Researcher: The target is a DUF2017 domain-containing protein.

Target sequence: MTSDRITVTISAIEEHHLAMLLDDFIELIGESRNGEDPAVDRLTPNPYPDDPDAAADFAGSTRKDLLDRRLADARRMRAALEEVSAPTAGLTDAEAVRTRDLSITLGDLESWLRTVTALRLVIADRLGITTDQHAMSDRRHDVYDWLGYRLELLIQAADEAESGA

Starting minibinder: MSIREKIFFYFKERGNLERFKEFVEWVLSQLSEEDRDVALRFVRLTNDSDDEADFYIALFLLFI

The predicted pose of the binder on its target:
């Protein structure tokens, strides 16, 4: 389908923060592939909460492949972003708010939606578990809301592409 | 075999396709209402099948 490209408009500061979140997420998933990690339990849900043997069988059949897929999706999304090797200290205010358009395929969009939704699940889990986060900031709530806004923008862009715009 | 096919056949071979549906709905219930809405809108845009099983597979693959 020749009109299955989606335009994503993003500021430099947004792109930087998203790249940092993706790097952290890739590290989390990569570390969890080799062992048990409670943070990853949100990403590999258990369809047999009342049957430990069935739960173990399902996990044994699926966990590695599910995490490999999440890793591949996150890396695909990360590769679409500009190289970010430093904190935002090198950006002026004007540079930070400058936007650019990225053109992504429908397949890229699927990877992005899965990845951002997974980020929101992990953040939501930590907000509910760690009431003792760094008290100087409710940054995690701001990030959670911002990712929700980005999700809405992604699906709106997909709607516009489908309608032949 | 893709992970999509592995999970579908895992439930199918065990006679548990209804459990698969319940599982997908449970995953959706863990999301905020806004994230569920985004997911459902995306699947409706991209999934041309009228088959209920294909709908739930598409939802599953978005989250898993």
């Amino acid at each position: 389908m020749t009109s299955d490209r989606i335009t994503v408009t993003i500021s430099a500061i947004e792109e930087h923060h998203l790249a940092m979140l993706l790097d952290d997420f890739i590290e989390l998933i990569g570390e969890s592939r080799n062992g048990e990690d409670p943070a990853v339990d949100r990403l590999t849900p258990n369809p047999y909460p009342d049957d430990p043997d069935a739960a173990a069988d399902f996990a044994g059949s699926t966990r590695k492949d599910l995490l490999d897929r999440r890793l591949a999706d996150a890396r695909r999304m990360r590769a679409a972003l500009e190289e970010v090797s430093a904190p935002t200290a090198g950006l002026t205010d004007a540079e930070a708010v400058r936007t650019r358009d990225l053109s992504i395929t429908l397949g890229d969009l699927e990877s992005w939606l899965r990845t951002v939704t997974a980020l929101r699940l992990v953040i939501a889990d930590r907000l509910g578990i760690t009431t003792d986060q760094h008290a100087m900031s409710d940054r995690r709530h701001d990030v959670y809301d911002w990712l929700g806004y980005r999700l809405e923008l992604l699906i709106q862009a997909a709607d516009e592409a489908e309608s032949g715009a | 075999m893709s992970i999509r096919e592995k999970i579908f056949f895992y439930f199918k071979e065990r006679g548990n396709l209804e459990r698969f549906k319940e599982f997908v709905e449970w995953v959706l219930s863990q999301l905020s209402e806004e994230d569920r809405d985004v997911a459902l809108r995306f699947v409706r845009l991209t999934n041309d099948s009228d088959d209920e099983a294909d709908f739930y597979i598409a939802l599953f693959l978005l989250f898993i």

Modeller: All structures and changes in binding described here are computed predictions, not measurements.

Researcher: The first round is L61S. The binder's leucine, in helix 4, rests against target R69 and makes a backbone hydrogen bond to R114. What happens?

Modeller: Predicted affinity increases, and this becomes the working design. Serine keeps the backbone bond and gives up the R69 contact, which suggests that bulk beside this arginine is unhelpful.

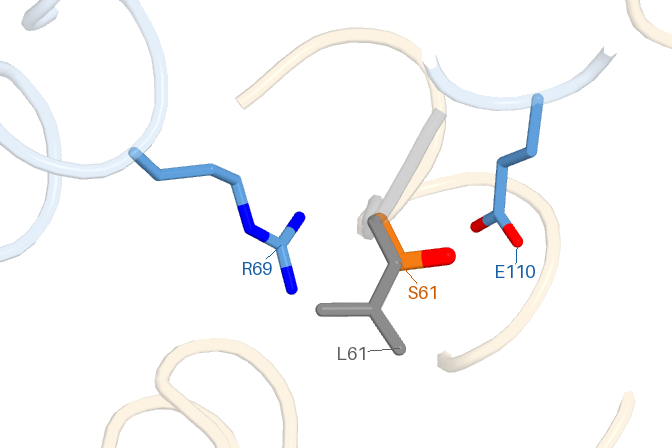
L61S near target R69 and E110, with the old side chain gray, the new one orange and target residues blue. These views use one predicted model apiece and draw its polar contacts as dashes; only those that persist from model to model count as bonds in the text.

Researcher: What about I3T with L45Y? Binder I3 touches target D65, L66 and R69, while binder L45 meets target A158, D159 and E162.

Modeller: The predicted effect is negative, so neither stays. Tyrosine adds packing on target I155 and hydrogen bonding to D159, but threonine loses R69, and binder T46 leaves target L106. The losses may outweigh the gains, though either edit could be responsible.

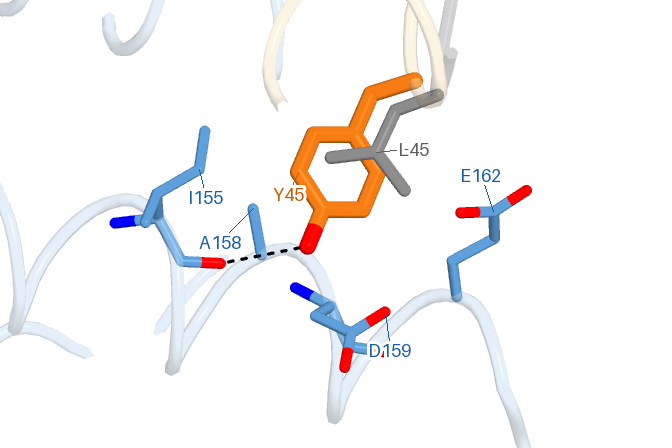
L45Y beside target I155, A158, D159 and E162.

Researcher: I64S changes the binder's terminal residue, which lies against target P45 and L66.

Modeller: Predicted affinity decreases, and isoleucine stays. Serine only grazes the target, probably being too small and polar to cover that nonpolar patch.

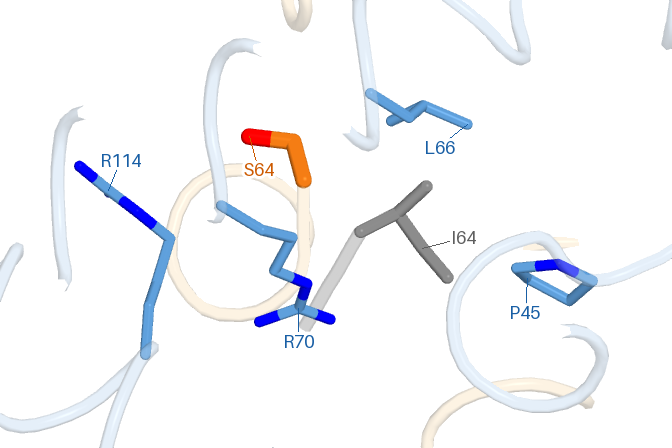
I64S with target P45, L66, R70 and R114.

Researcher: And L62Q, where the binder's helix 4 leucine contacts target L113?

Modeller: Predicted affinity is essentially unchanged, and the edit is not kept. Glutamine trades the hydrophobic contact for a hydrogen bond to target E110. Either the trade is even or this side chain contributes little.

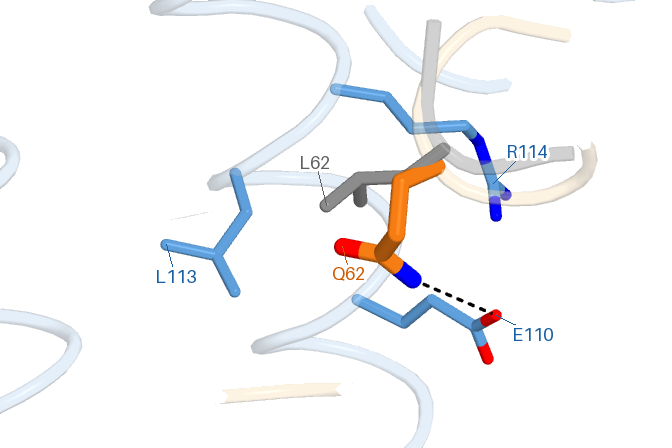
L62Q among target E110, L113 and R114.

Researcher: E34M and D35Y come together in binder helix 3. Both acids form salt bridges with target R120; the first also touches target G148, the second L151.

Modeller: Predicted affinity decreases sharply, and the pair is dropped. Methionine still touches G148 and tyrosine L151, but the salt bridges vanish. Leaving R120 without an acidic partner is a likely cost, though the edits' effects can't be separated.

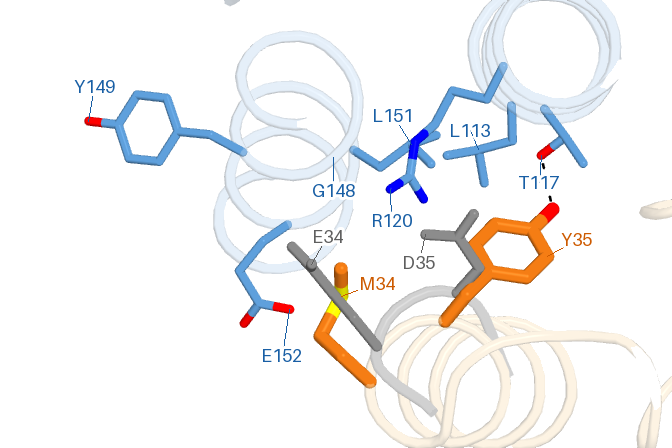
E34M and D35Y near target R120, G148 and L151.

Researcher: How does F42I fare? This helix 3 ring sits among target L109, E110, L113 and I155.

Modeller: It has a negative predicted effect, so phenylalanine remains. Isoleucine reaches only L113 and I155, and presumably fills this largely hydrophobic site less completely.

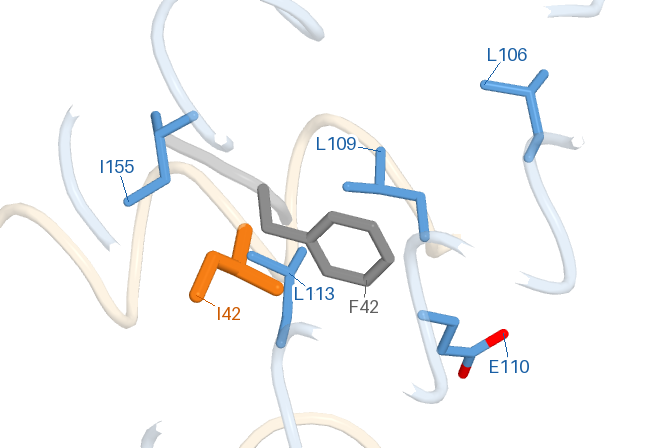
F42I with target L109, E110, L113 and I155.

Researcher: Next door is R41S. The binder's arginine forms salt bridges with target E152 and D159 and leans on I155.

Modeller: Predicted affinity decreases, and arginine is retained. Serine loses the bridges and scarcely reaches I155. This acidic stretch seems to favor a long, positively charged side chain.

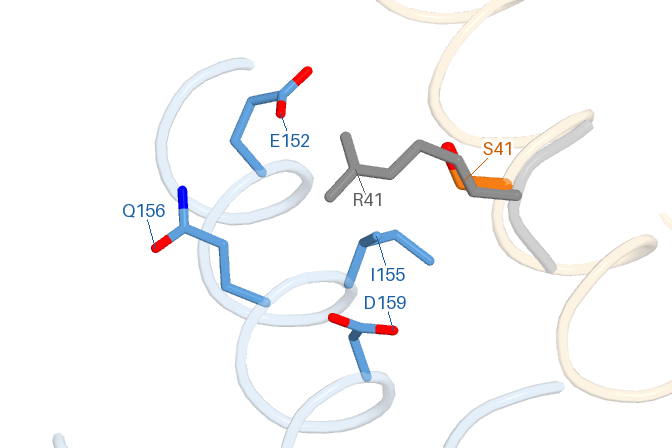
R41S facing target E152, I155 and D159.

Researcher: Now I64S returns with I3L. Binder I3, in helix 1, contacts target D65, L66 and R69, and binder I64 covers target P45 and L66.

Modeller: Together their predicted effect is negative, and the working design stands. Leucine preserves the contacts at position 3, while serine again sheds the terminal packing. Since I64S alone is unfavorable in this same design, it is the likelier cause.

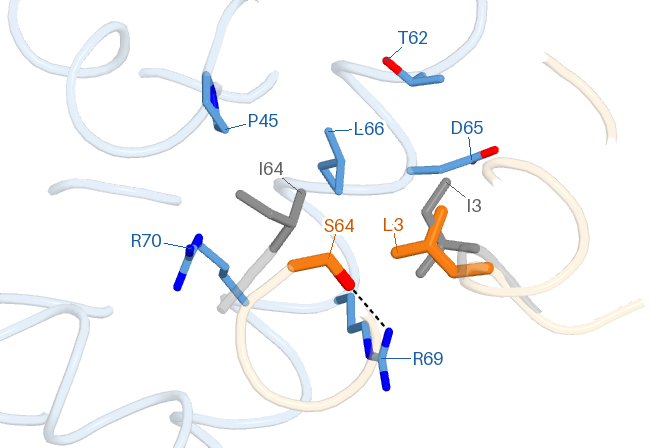
I3L and I64S around target P45, D65, L66 and R69.

Researcher: What of N16E with E34S? Binder N16, in a loop, just brushes target Y48, and binder E34 pairs with target R120 and touches G148.

Modeller: Predicted affinity increases, and both are carried forward. The new glutamate lies against Y48 and hydrogen-bonds to it. Serine gives up the salt bridge, but binder S32 gains hydrogen bonds to target R120 and D132. Either region could explain the gain, and the acid at 34 appears dispensable with binder D35 present.

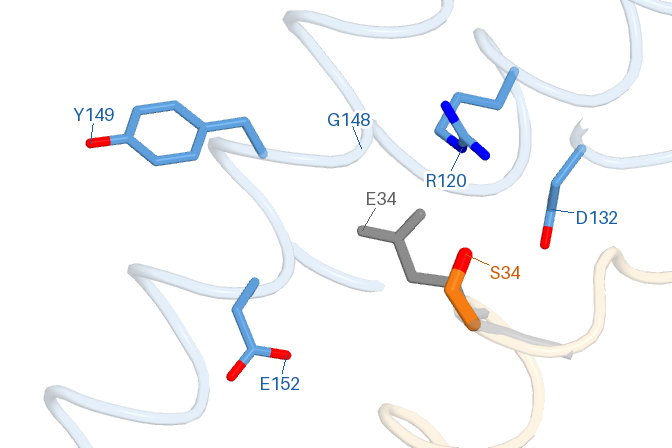
E34S near target R120, D132 and G148.

Researcher: R4S replaces a helix 1 arginine that has no lasting contact with the target. Does it matter?

Modeller: The predicted effect is positive, so it joins the working design. Serine hydrogen-bonds to target R69, although binder S32 loses its new bonds. The added bond may help, as may removing a positive charge near R69.

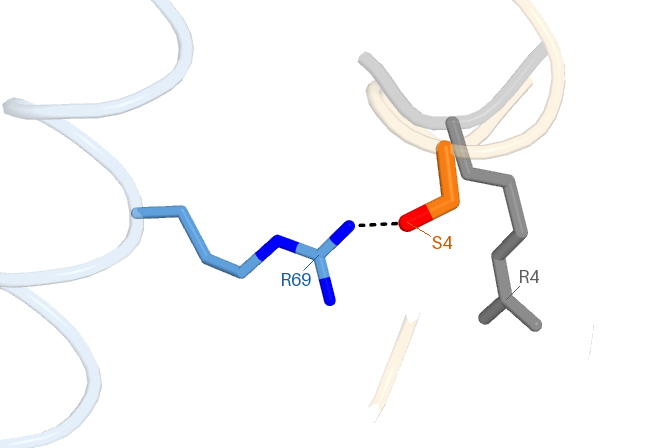
R4S beside target R69.

Researcher: In this background, what does I64S do? The isoleucine still rests on target P45 and L66.

Modeller: This time predicted affinity hardly moves, and the edit is left out. Serine now hydrogen-bonds to target R69, which may offset the lost packing. An edit's cost can depend on the surrounding sequence.

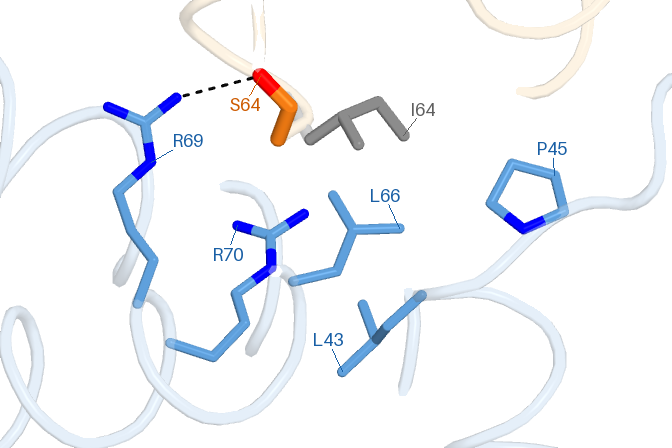
I64S with target P45, L66 and R69.

Researcher: The next round combines F42V and I64M. The binder's ring contacts target L109, E110, L113 and I155, and its isoleucine P45 and L66.

Modeller: Predicted affinity decreases, so neither is adopted. Methionine keeps the terminal packing and adds a backbone hydrogen bond to target R69, whereas valine loses L109 and E110. The resemblance to F42I points toward valine, without isolating it.

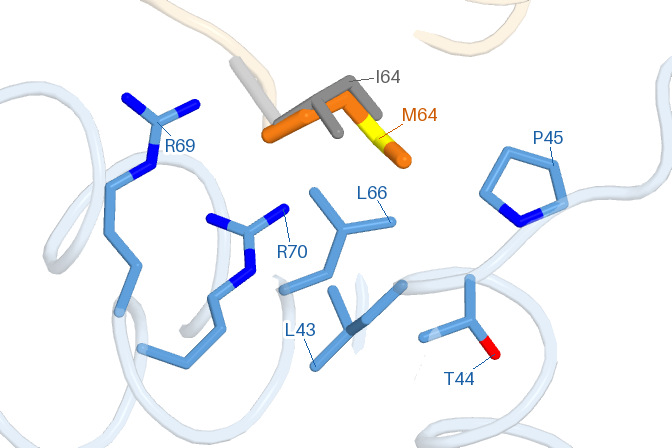
I64M against target P45, L66 and R69.

Researcher: And F42K at that same site, with V38L? Binder V38, also in helix 3, touches target L151 and I155.

Modeller: The pair has a negative predicted effect and is set aside. Leucine adds contact with target E152. Lysine forms a salt bridge with target E162 but keeps only I155 of the ring's partners, and binder R41 loses target E152 and I155. The new charge pair probably cannot repay those losses.

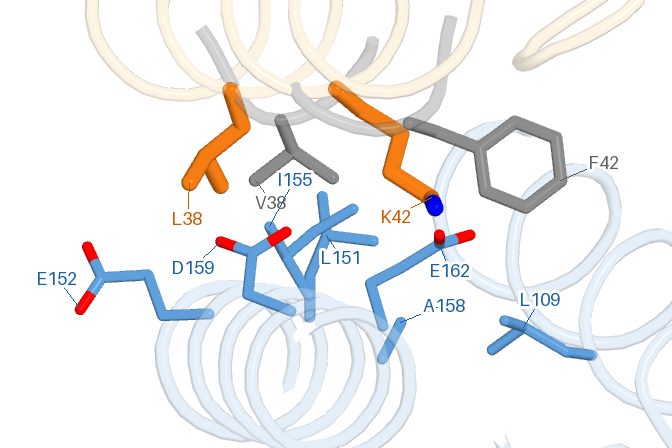
V38L and F42K near target L151, E152, I155 and E162.

Researcher: I7V comes with L62A. Binder I7, in helix 1, meets target F58, T62 and L66, and binder L62 meets target L113.

Modeller: Predicted affinity increases, and the working design takes both. Valine keeps F58 and T62, while alanine makes little contact. Target L66 now meets binder F60 in place of binder residues 7 and 64. Smaller side chains may let the helices settle differently, but the contacts don't clearly explain the gain.

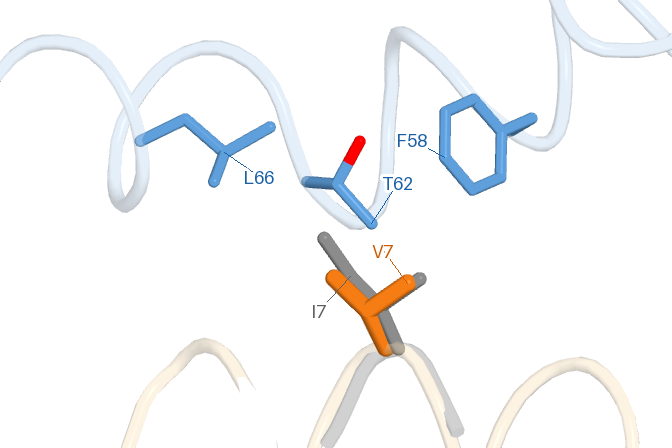
I7V with target F58, T62 and L66.

Researcher: What about S61Y? The binder's serine has just its backbone hydrogen bond to target R114.

Modeller: The predicted effect is negative, and serine stays. Tyrosine keeps that bond, lies against target R69 and E110 and hydrogen-bonds to E110, but binder I64 loses a backbone bond to target R70. As with leucine, bulk here may hinder how the binder's end sits.

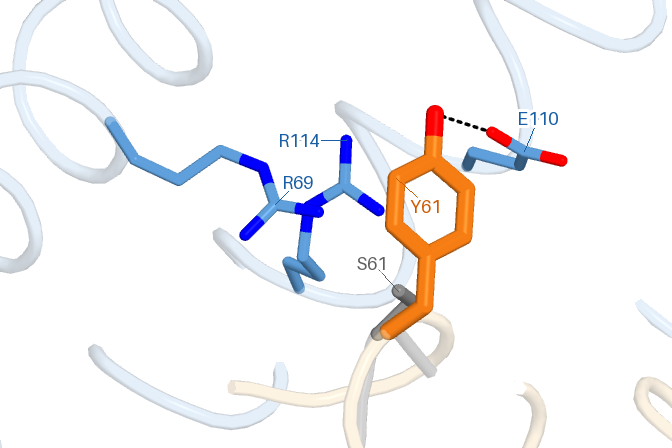
S61Y among target R69, E110 and R114.

Researcher: And Y10L with R41K? Binder Y10, in helix 1, touches target Y48, F58 and S61 and hydrogen-bonds to D57 and the F58 backbone. Binder R41 bridges target E152 and D159 and touches I155.

Modeller: Predicted affinity stays about level, so the working design is unchanged. Lysine holds D159 and I155, perhaps preserving enough of arginine's role. Leucine makes almost no contact, and binder R14 swaps its salt bridge with target D57 for a hydrogen bond to Y48. The contacts don't explain why so much loss is tolerated.

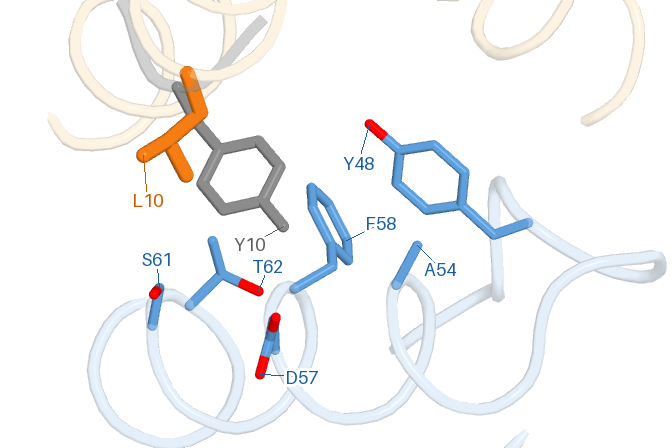
Y10L near target Y48, D57, F58 and S61.

Researcher: Which design is best overall?

Modeller: The one carrying R4S, I7V, N16E, E34S, L61S and L62A, with predicted affinity far above that of the start.

Final sequence: MSISEKVFFYFKERGELERFKEFVEWVLSQLSESDRDVALRFVRLTNDSDDEADFYIALFSAFI

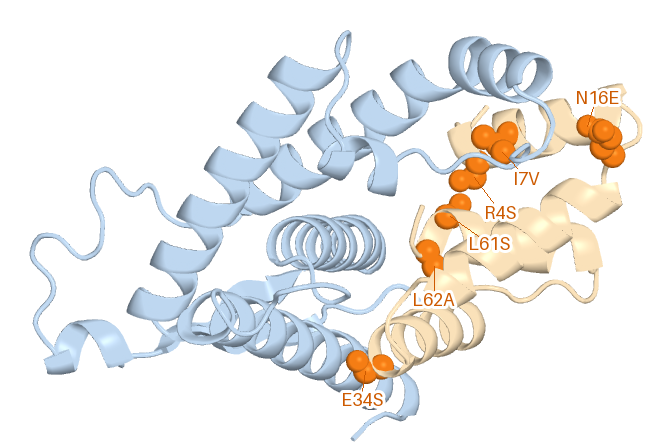
The whole final complex, with the target pale blue, the binder pale orange and side chains that differ from the start as orange spheres.

Researcher: So what does this target want from a binder?

Modeller: On binder helix 3, the predictions favor phenylalanine at 42 against target L109, L113 and I155, a long positive side chain at 41 near target D159, and probably an acid at 35 for target R120.

Elsewhere, binder F11 and F23 cover the patch around target P47 and F58, though neither is varied. Serine is favored at binder positions 4 and 61, near target R69. Glutamate at 16 with serine at 34, and valine at 7 with alanine at 62, are supported only as pairs. Isoleucine at 64 is safer than serine, though that depends on the background.

The predictions argue against replacing the ring at 42 with a smaller or charged residue, shortening 41 to serine, removing both acids facing target R120, or adding bulk at binder position 61.